Charged and greasy side chains lay side by side on this mostly helical face of a bacterial response regulatory domain-containing protein. An antibody Fv had to cover exposed valines, a leucine and phenylalanines without stranding the neighboring glutamates, which are costly to take out of water unless they find polar partners.

Target sequence: MTAKSILLIDDEPNIAEVIAVCLESFKGWKVQVANSGKAGLSIVETLKPDAILLDVMMPTMDGITVYQNLQKNPATQNIPVIFLTAKVQASDREKFAQLGVVGTIAKPFEPLKISDQIAQMLNW

Starting Fv: VH: QVQLVQSGAEVKKPGSSVKVSCKASGGTFSRNVIHWVRQAPGQGLEYLGYILPSSGRTNYNEKFKGRVTITADKSTSTAYMELSSLRSEDTAVYYCARGKVEELFLSFAYWGQGTMVTVSS VL: DVVMTQSPLSLPVTLGQPASISCRSSQSVVNTYGITLLYWFQQRPGQSPRRLIYKLSNRDSGVPDRFSGSGSGTDFTLKISRVEAEDVGVYYCMQSRYLPPTFGQGTKLEIK

Predicted starting complex, target first:
């Protein structure tokens, strides 16, 4: 039995809840939701998730800023990060790849497929 | 063909608790969220909360925080809603409902037959 | 909570005539994916609710094509092109973009 743990950082609570239900329903993963970048950073060291799903476009502290803070902290720098983004143009994907994220998932996402997409990106 | 069959009517005294069951058949019980909704006599519909049976994830309407508990038993494909500290205004028909995953989970595609709970002294 | 306001609350209709029910939300129920999370339910006398329309305009299986849903952002309409005797009941709109999901007050449709 392999119970994976995911921290989902997304400022839209209804979307975050849908994602959490999808991942828990189809894969049996445990999903902790944080509805801001600051909230996510405050719990990540204690939670020690196996991966982070990170919304790029958030008010106050965007996903790129959150990612940079995760990389500066030795306790969190090795946690794989997947971006959730409406920015799916080739230039955006190249920018995200240069930051070192594992992959990107387009918003809107497909509820029946998102768990398989994540598993594939993380080799789970 | 999804079916939701609820437990029978209950008469309760103020201050007591009630636990209503909802047995699901058809589709995959553990992967589908079970919602609870109530309707006071002659009134509209009011949401209570949900459970995802596979993980035990719940979410409750803040109006009922501390009084409602929703659980599920995967071995019997049955969800339960317990409401405590009953008052006369809790007199209502209580429904369970289920969505379809492909429609986002708050879609209420399927409804149980309802359970009348009467709170009277 | 998102407030859903229906009008009219009582709708007497002559058999065979069209009917139209309005629903307005206190804020947009369109999510960031462009999906309108607006639903219509029918409750016949003595029965549990039955879903008619999901995500703005999609009819459920078994719902007659005389029922249609439409609208934008905050202003929604359920239309019945030709009312039949079996259409008697109370109609509710509901939004599910925000938790808790919330329902309109209901519109009682009756044959005059």
């Amino acid at each position: 039995m392999t119970a994976k743990s995911i921290l989902l950082i997304d400022d839209e609570p209804n979307i975050a809840e849908v994602i959490a239900v999808c991942l828990e329903s189809f894969k049996g993963w445990k999903v902790q939701v944080a509805n801001s970048g600051k909230a996510g950073l405050s719990i990540v060291e204690t939670l020690k998730p196996d991966a982070i799903l990170l919304d790029v476009m958030m008010p106050t502290m965007d996903g790129i800023t959150v990612y940079q803070n995760l990389q500066k902290n030795p306790a969190t720098q090795n946690i794989p990060v997947i971006f959730l983004t409406a920015k799916v143009q080739a230039s955006d994907r190249e920018k995200f790849a240069q930051l070192g994220v594992v992959g990107t998932i387009a918003k809107p996402f497909e509820p029946l497929k998102i768990s398989d997409q994540i598993a594939q990106m993380l080799n789970w | 063909q999804v079916q939701l069959v609820q437990s029978g009517a209950e008469v309760k005294k103020p201050g007591s608790s009630v636990k209503v069951s909802c047995k699901a058949s058809g589709g995959t019980f553990s992967r589908n969220v079970i919602h609870w909704v109530r309707q006071a006599p002659g009134q509209g519909l009011e949401y209570l909360g949900y459970i995802l049976p596979s993980s035990g994830r719940t979410n409750y309407n803040e109006k009922f925080k501390g009084r409602v508990t929703i659980t599920a038993d995967k071995s019997t494909s049955t969800a339960y809603m317990e409401l405590s500290s009953l008052r006369s205004e809790d007199t209502a028909v209580y429904y369970c409902a289920r969505g379809k995953v492909e429609e986002l989970f708050l879609s209420f595609a399927y409804w149980g037959q309802g359970t009348m709970v009467t709170v009277s002294s | 909570d998102v407030v859903m306001t229906q009008s009219p609350l009582s709708l007497p209709v002559t058999l065979g005539q069209p009917a139209s029910i309005s629903c307005r939300s206190s804020q947009s129920v369109v999510n960031t994916y462009g999906i309108t999370l607006l639903y219509w339910f029918q409750q016949r006398p003595g029965q549990s609710p039955r879903r008619l329309i999901y995500k703005l305009s999609n009819r459920d299986s078994g719902v007659p094509d005389r029922f249609s849903g439409s609208g934008s952002g905050t202003d929604f309409t359920l239309k019945i092109s030709r009312v039949e005797a079996e259409d008697v009941g109370v109609y509710y709109c509901m939004q599910s973009r925000y938790l808790p999901p919330t329902f309109g007050q209901g519109t009682k449709l009756e044959i005059k």

All structures, and the direction of every change in binding, came from computation and were never checked by measurement. Below, H: and L: mark the binder's heavy and light chains, and target residues carry no prefix. Numbering runs sequentially along each chain, not by an antibody scheme.

Round 1 combined Y to K at position H:50, R to Y at position H:57 and L to T at position H:104. In CDR-H2, H:Y50 had hydrogen-bonded to E17, while H:R57 had formed salt bridges with E17 and E24 and a hydrogen bond to the V31 backbone. In CDR-H3, H:L104 had rested against V18. The variant was predicted to bind far worse than the start, which remained the running best. It gave no reliable pose, and the loss could not be assigned to any one substitution.

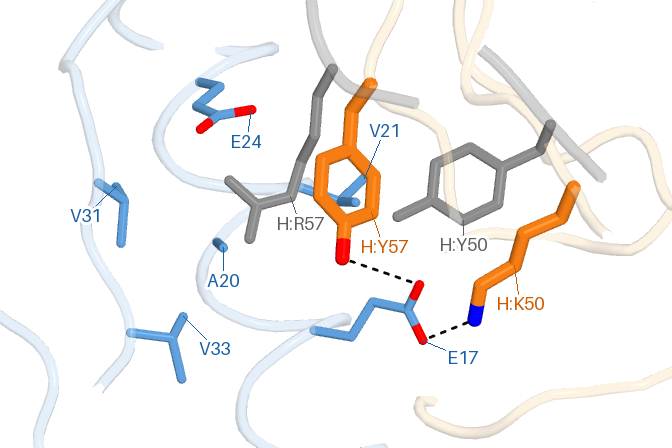
R to Y at H:57 and Y to K at H:50, with old side chains gray, new ones orange and target residues, including E17, E24 and V31, blue. The close-ups each come from a single predicted structure, whose polar contacts are dashed; the discussion ignores those that don't recur across predictions.

Round 2 tried L to V at position H:104 alone, shortening the side chain that met V18. This was expected to hurt badly, and the binder could not be placed with confidence. Valine is still hydrophobic but branches next to the backbone, so leucine's reach or shape probably mattered.

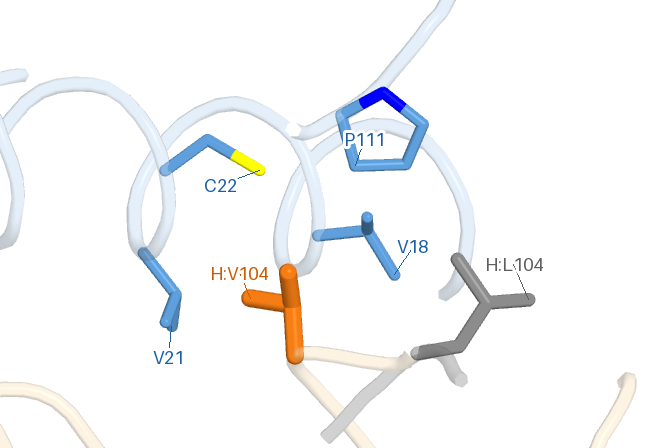
L to V at H:104, beside target V18, V21, C22 and P111.

Round 3 changed R to T at position H:57, the residue spanning E17, E24 and the V31 backbone. The substitution was predicted to be severely damaging. No dependable complex emerged, but a short, neutral threonine presumably could not replace a long cation between glutamates.

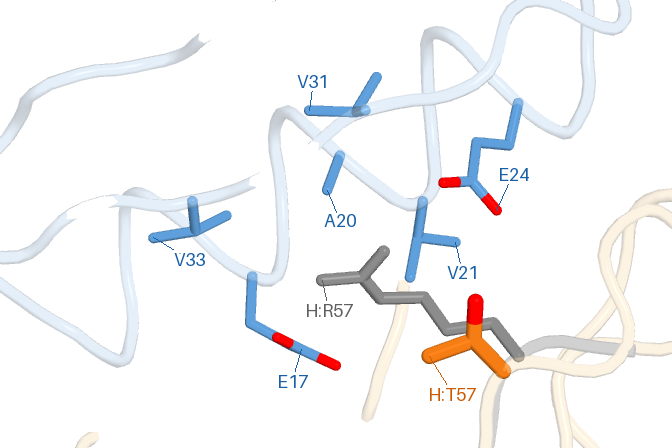
R to T at H:57, overlaid on the earlier design's pose near target E17, E24 and V31.

Round 4 made R to A at position H:57, with the same salt bridges and backbone bond at stake. It too was predicted to bind far worse than the start, and its pose was uncertain. With both a small polar and a small nonpolar replacement faring poorly, the likely cause was the loss of arginine's charge and reach.

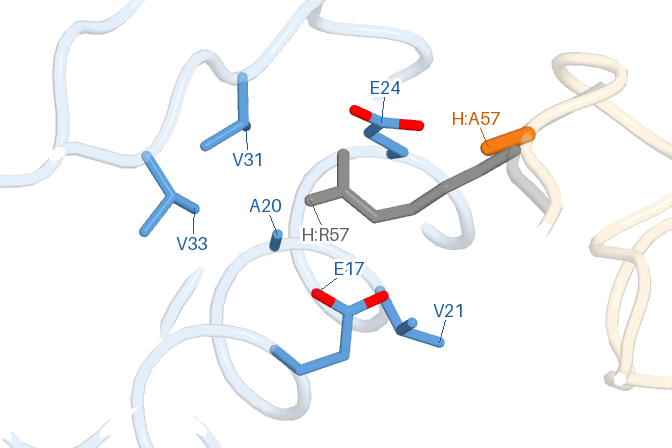
R to A at H:57, overlaid on the earlier design's pose near target E17, E24 and V31.

Round 5 introduced L to E at position L:37, a CDR-L1 site with no persistent target contact. The change was expected to help, and the variant became the running best. The glutamate made no lasting contact either, and H:L104 lost its packing against V18. The contacts did not explain the gain.

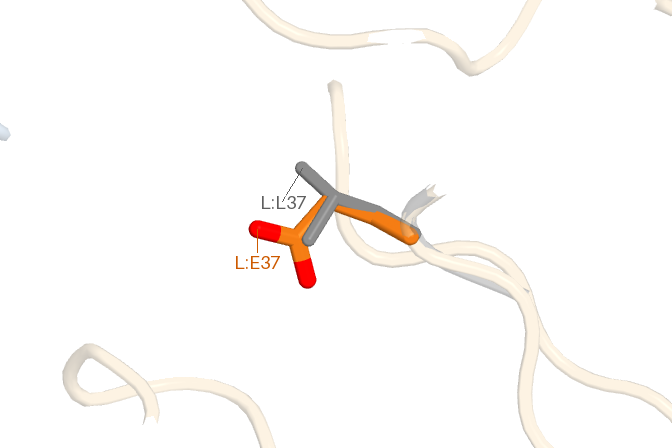
L to E at L:37, with the old binder overlaid on the new pose and no target residue near enough to draw.

Round 6, with L:E37 carried forward, made Y to D at position H:50, L to R at position H:52 and N to F at position H:59. H:Y50 had bonded to E17 and leaned on V21, H:L52 had covered V21, E24 and S25, and H:N59 had touched E17. The set was predicted to be highly damaging and was dropped. No trustworthy pose remained. An acid near E17 or a charge over V21 could each have been costly, but neither was isolated.

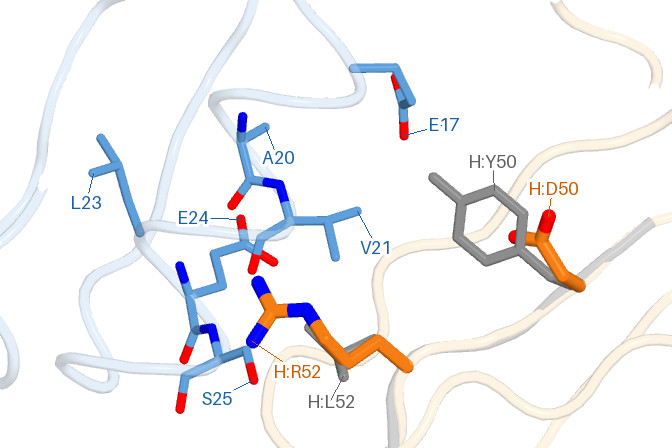
L to R at H:52 and Y to D at H:50, overlaid on the earlier design's pose near target E17, V21, E24 and S25.

Round 7 brought S to I at position H:54, R to N at position H:57 and N to G at position H:59. The serine had only grazed E24 and S25, the arginine had added packing against A20 to its polar network, and the asparagine had lain against E17. Together they were expected to hurt greatly, leaving the running best unchanged. The binding mode was unresolved. Losing H:R57 may have been enough, so little could be learned about the other substitutions.

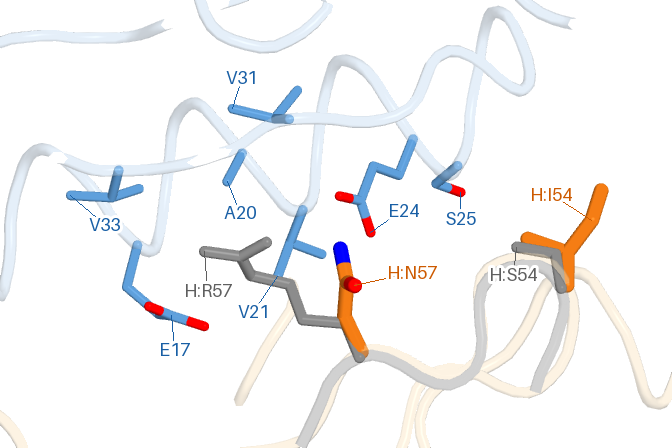
R to N at H:57 and S to I at H:54, overlaid on the earlier design's pose near target E17, A20, E24 and S25.

Round 8 changed L to F at position H:106, a CDR-H3 residue without a consistent target contact. This was predicted to be advantageous and joined L:E37 in the running best. The new ring only brushed V18, but H:N59 gained a hydrogen bond to E17, and H:F105 traded contact with V18 for C22. The larger side chain may have acted by repositioning its neighbors.

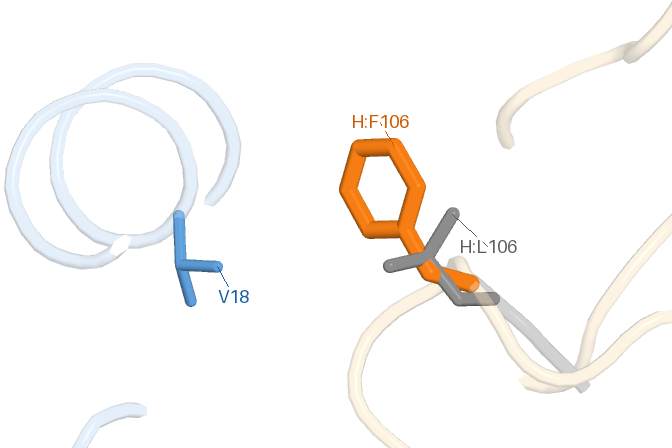
L to F at H:106, beside target V18.

Round 9 combined R to H at position H:57, N to R at position H:59 and F to M at position H:105. H:R57 had held E17, E24 and the V31 backbone, H:N59 had bonded to E17, and H:F105 had sat against V21, C22 and S25. The variant was predicted to bind far worse and was set aside. Its contacts could not be read reliably, but an arginine at H:59 apparently did not make up for the one removed, at least in this combination.

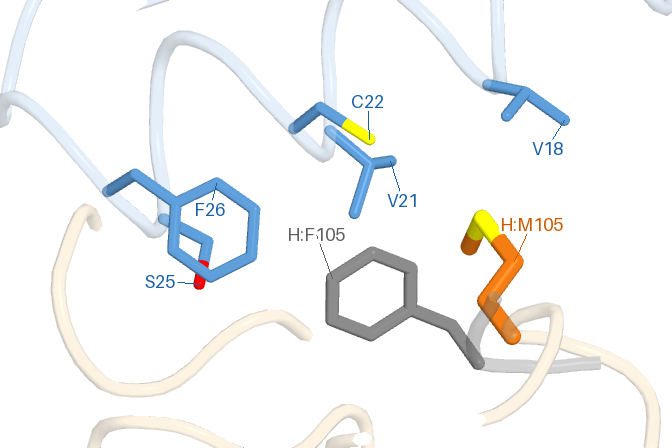
F to M at H:105, overlaid on the earlier design's pose near target V21, C22 and S25.

Round 10 made F to W at position H:105, along with R to A at position L:97 and Y to T at position L:98 in CDR-L3. H:F105 had covered V21, C22 and S25, and L:Y98 had rested on N14. L:R97, salt-bridged to E12 at the start, by now only skimmed N14. This variant was predicted to bind better, and all three substitutions entered the running best.

H:W105 kept V21 and C22 and reached L112 in place of S25. L:A97 made a backbone hydrogen bond to N14, and L:T98 also hydrogen-bonded to that residue. Elsewhere, H:R31 gained packing against F26, H:F106 against V21 and L:Y33 against I15. The broader indole may have filled the hydrophobic patch more fully, or a smaller residue may have let CDR-L3 settle, but this round could not separate those effects.

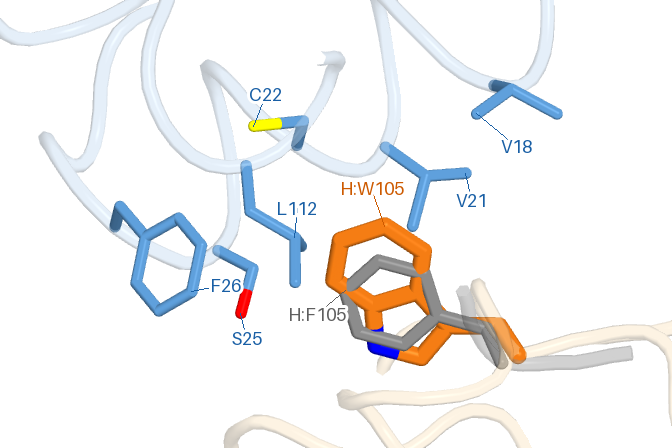
F to W at H:105, among target V21, C22, S25 and L112.

Round 11 reverted T to Y at position L:98, where threonine had packed against N14 and hydrogen-bonded to it. The reversion was predicted to be tolerated, with essentially no change, and the running best kept threonine. Tyrosine made only glancing contact with N14. The threonine's bond therefore seemed dispensable, and the preceding gain more likely came from H:W105, L:A97 or both.

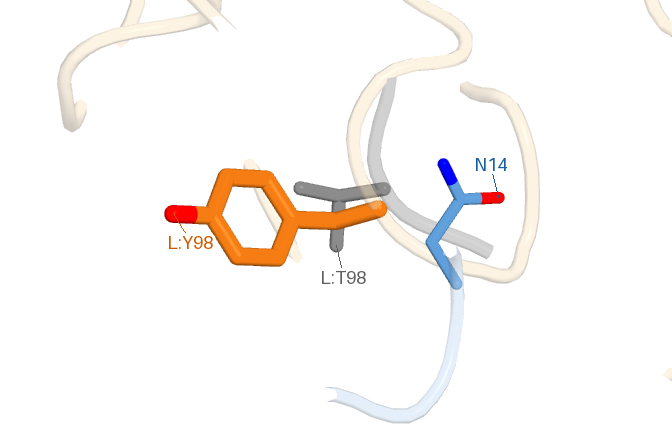
T to Y at L:98, beside target N14.

Round 12 changed S to H at position H:55, where serine had sat against E24 and hydrogen-bonded to it. This was expected to hurt and was not kept. Histidine touched E24 and K30 and bonded to the W29 backbone, but the bond to E24 was gone. L:Y33 gained V18, while H:W105 lost L112. The new contacts apparently did not repay the loss of a compact hydroxyl suited to the carboxylate.

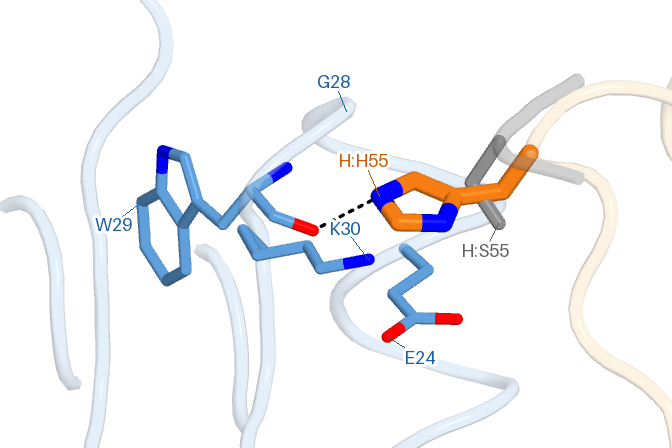
S to H at H:55, near target E24, W29 and K30.

Round 13 tried Y to R at position H:50, whose tyrosine had bonded to E17 and packed against both E17 and V21. The variant was predicted to bind worse than the running best. Arginine formed a salt bridge with E17 but gave up V21, and the bond from H:N59 to E17 disappeared. H:W105 exchanged L112 for S25 and H:F106 lost V18, although L:T32 picked up I15. Tyrosine probably suited this boundary because it served the acid and the adjacent valine at once.

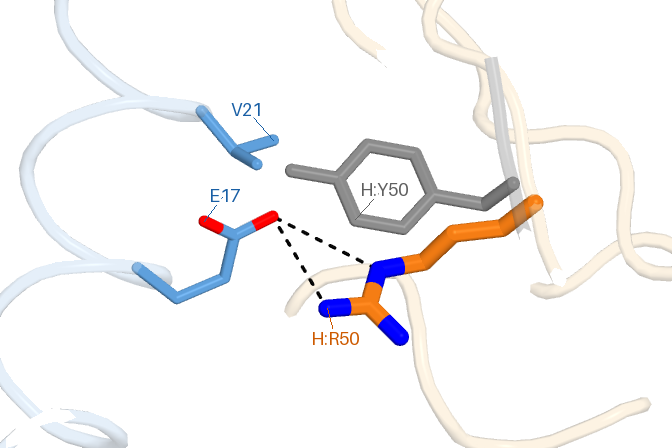
Y to R at H:50, beside target E17 and V21.

Round 14 combined V to Y at position H:33, Y to W at position H:50 and L to I at position H:104. H:V33, in CDR-H1, had scarcely reached V21, H:Y50 had engaged E17 and V21, and H:L104 by now lay against V18, P111 and L112. The combination was predicted to be severely damaging, and no credible pose was found. Larger rings may have crowded V21, and isoleucine shares the early branching of the valine and threonine tried before, but neither explanation was tested separately here.

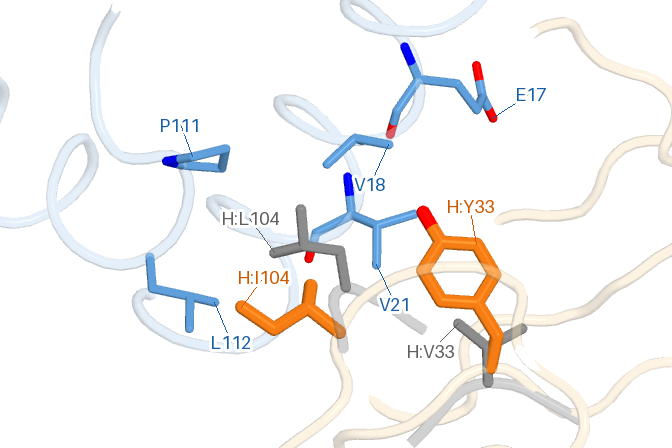
L to I at H:104 and V to Y at H:33, overlaid on the earlier design's pose near target V18, V21, P111 and L112.

The best design overall was that of round 10, carrying H:W105, H:F106, L:E37, L:A97 and L:T98. It was predicted to bind far better than the start, through a confidently modelled interface.

Final Fv: VH: QVQLVQSGAEVKKPGSSVKVSCKASGGTFSRNVIHWVRQAPGQGLEYLGYILPSSGRTNYNEKFKGRVTITADKSTSTAYMELSSLRSEDTAVYYCARGKVEELWFSFAYWGQGTMVTVSS VL: DVVMTQSPLSLPVTLGQPASISCRSSQSVVNTYGITELYWFQQRPGQSPRRLIYKLSNRDSGVPDRFSGSGSGTDFTLKISRVEAEDVGVYYCMQSATLPPTFGQGTKLEIK

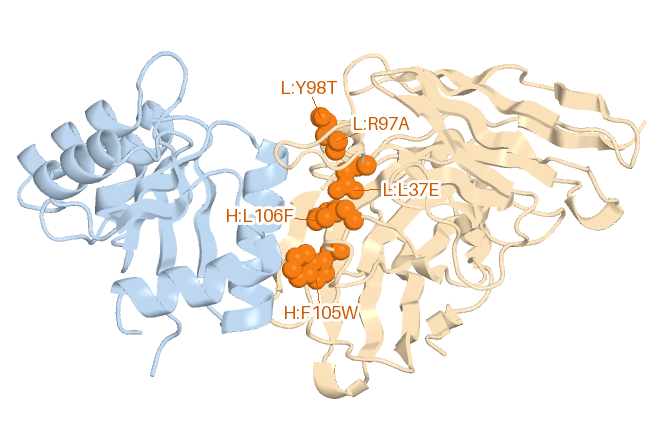
The whole final complex, with the target pale blue, the binder pale orange and side chains that differ from the start as orange spheres.

At the target's acidic residues, the predictions favored a long cation at H:57, spanning E17 and E24 and reaching the V31 backbone. Around it they favored neutral hydrogen-bond donors: tyrosine at H:50 and a small serine at H:55, with H:N59 also bonding to E17. Over the hydrophobic patch of V18, V21, C22, P111 and L112, they favored leucine at H:104 and aromatic rings at H:105 and H:106, though the tryptophan was never tested alone. H:L52, H:V101 and L:Y33 extended the nonpolar cover. CDR-L3 met N14 partly through backbone bonds and accepted either threonine or tyrosine at L:98, while glutamate at L:37 was favored for no evident reason. The predictions argued against replacing H:R57, shortening H:L104 to valine, enlarging H:S55 to histidine, or trading the ring and hydroxyl of H:Y50 for another positive charge.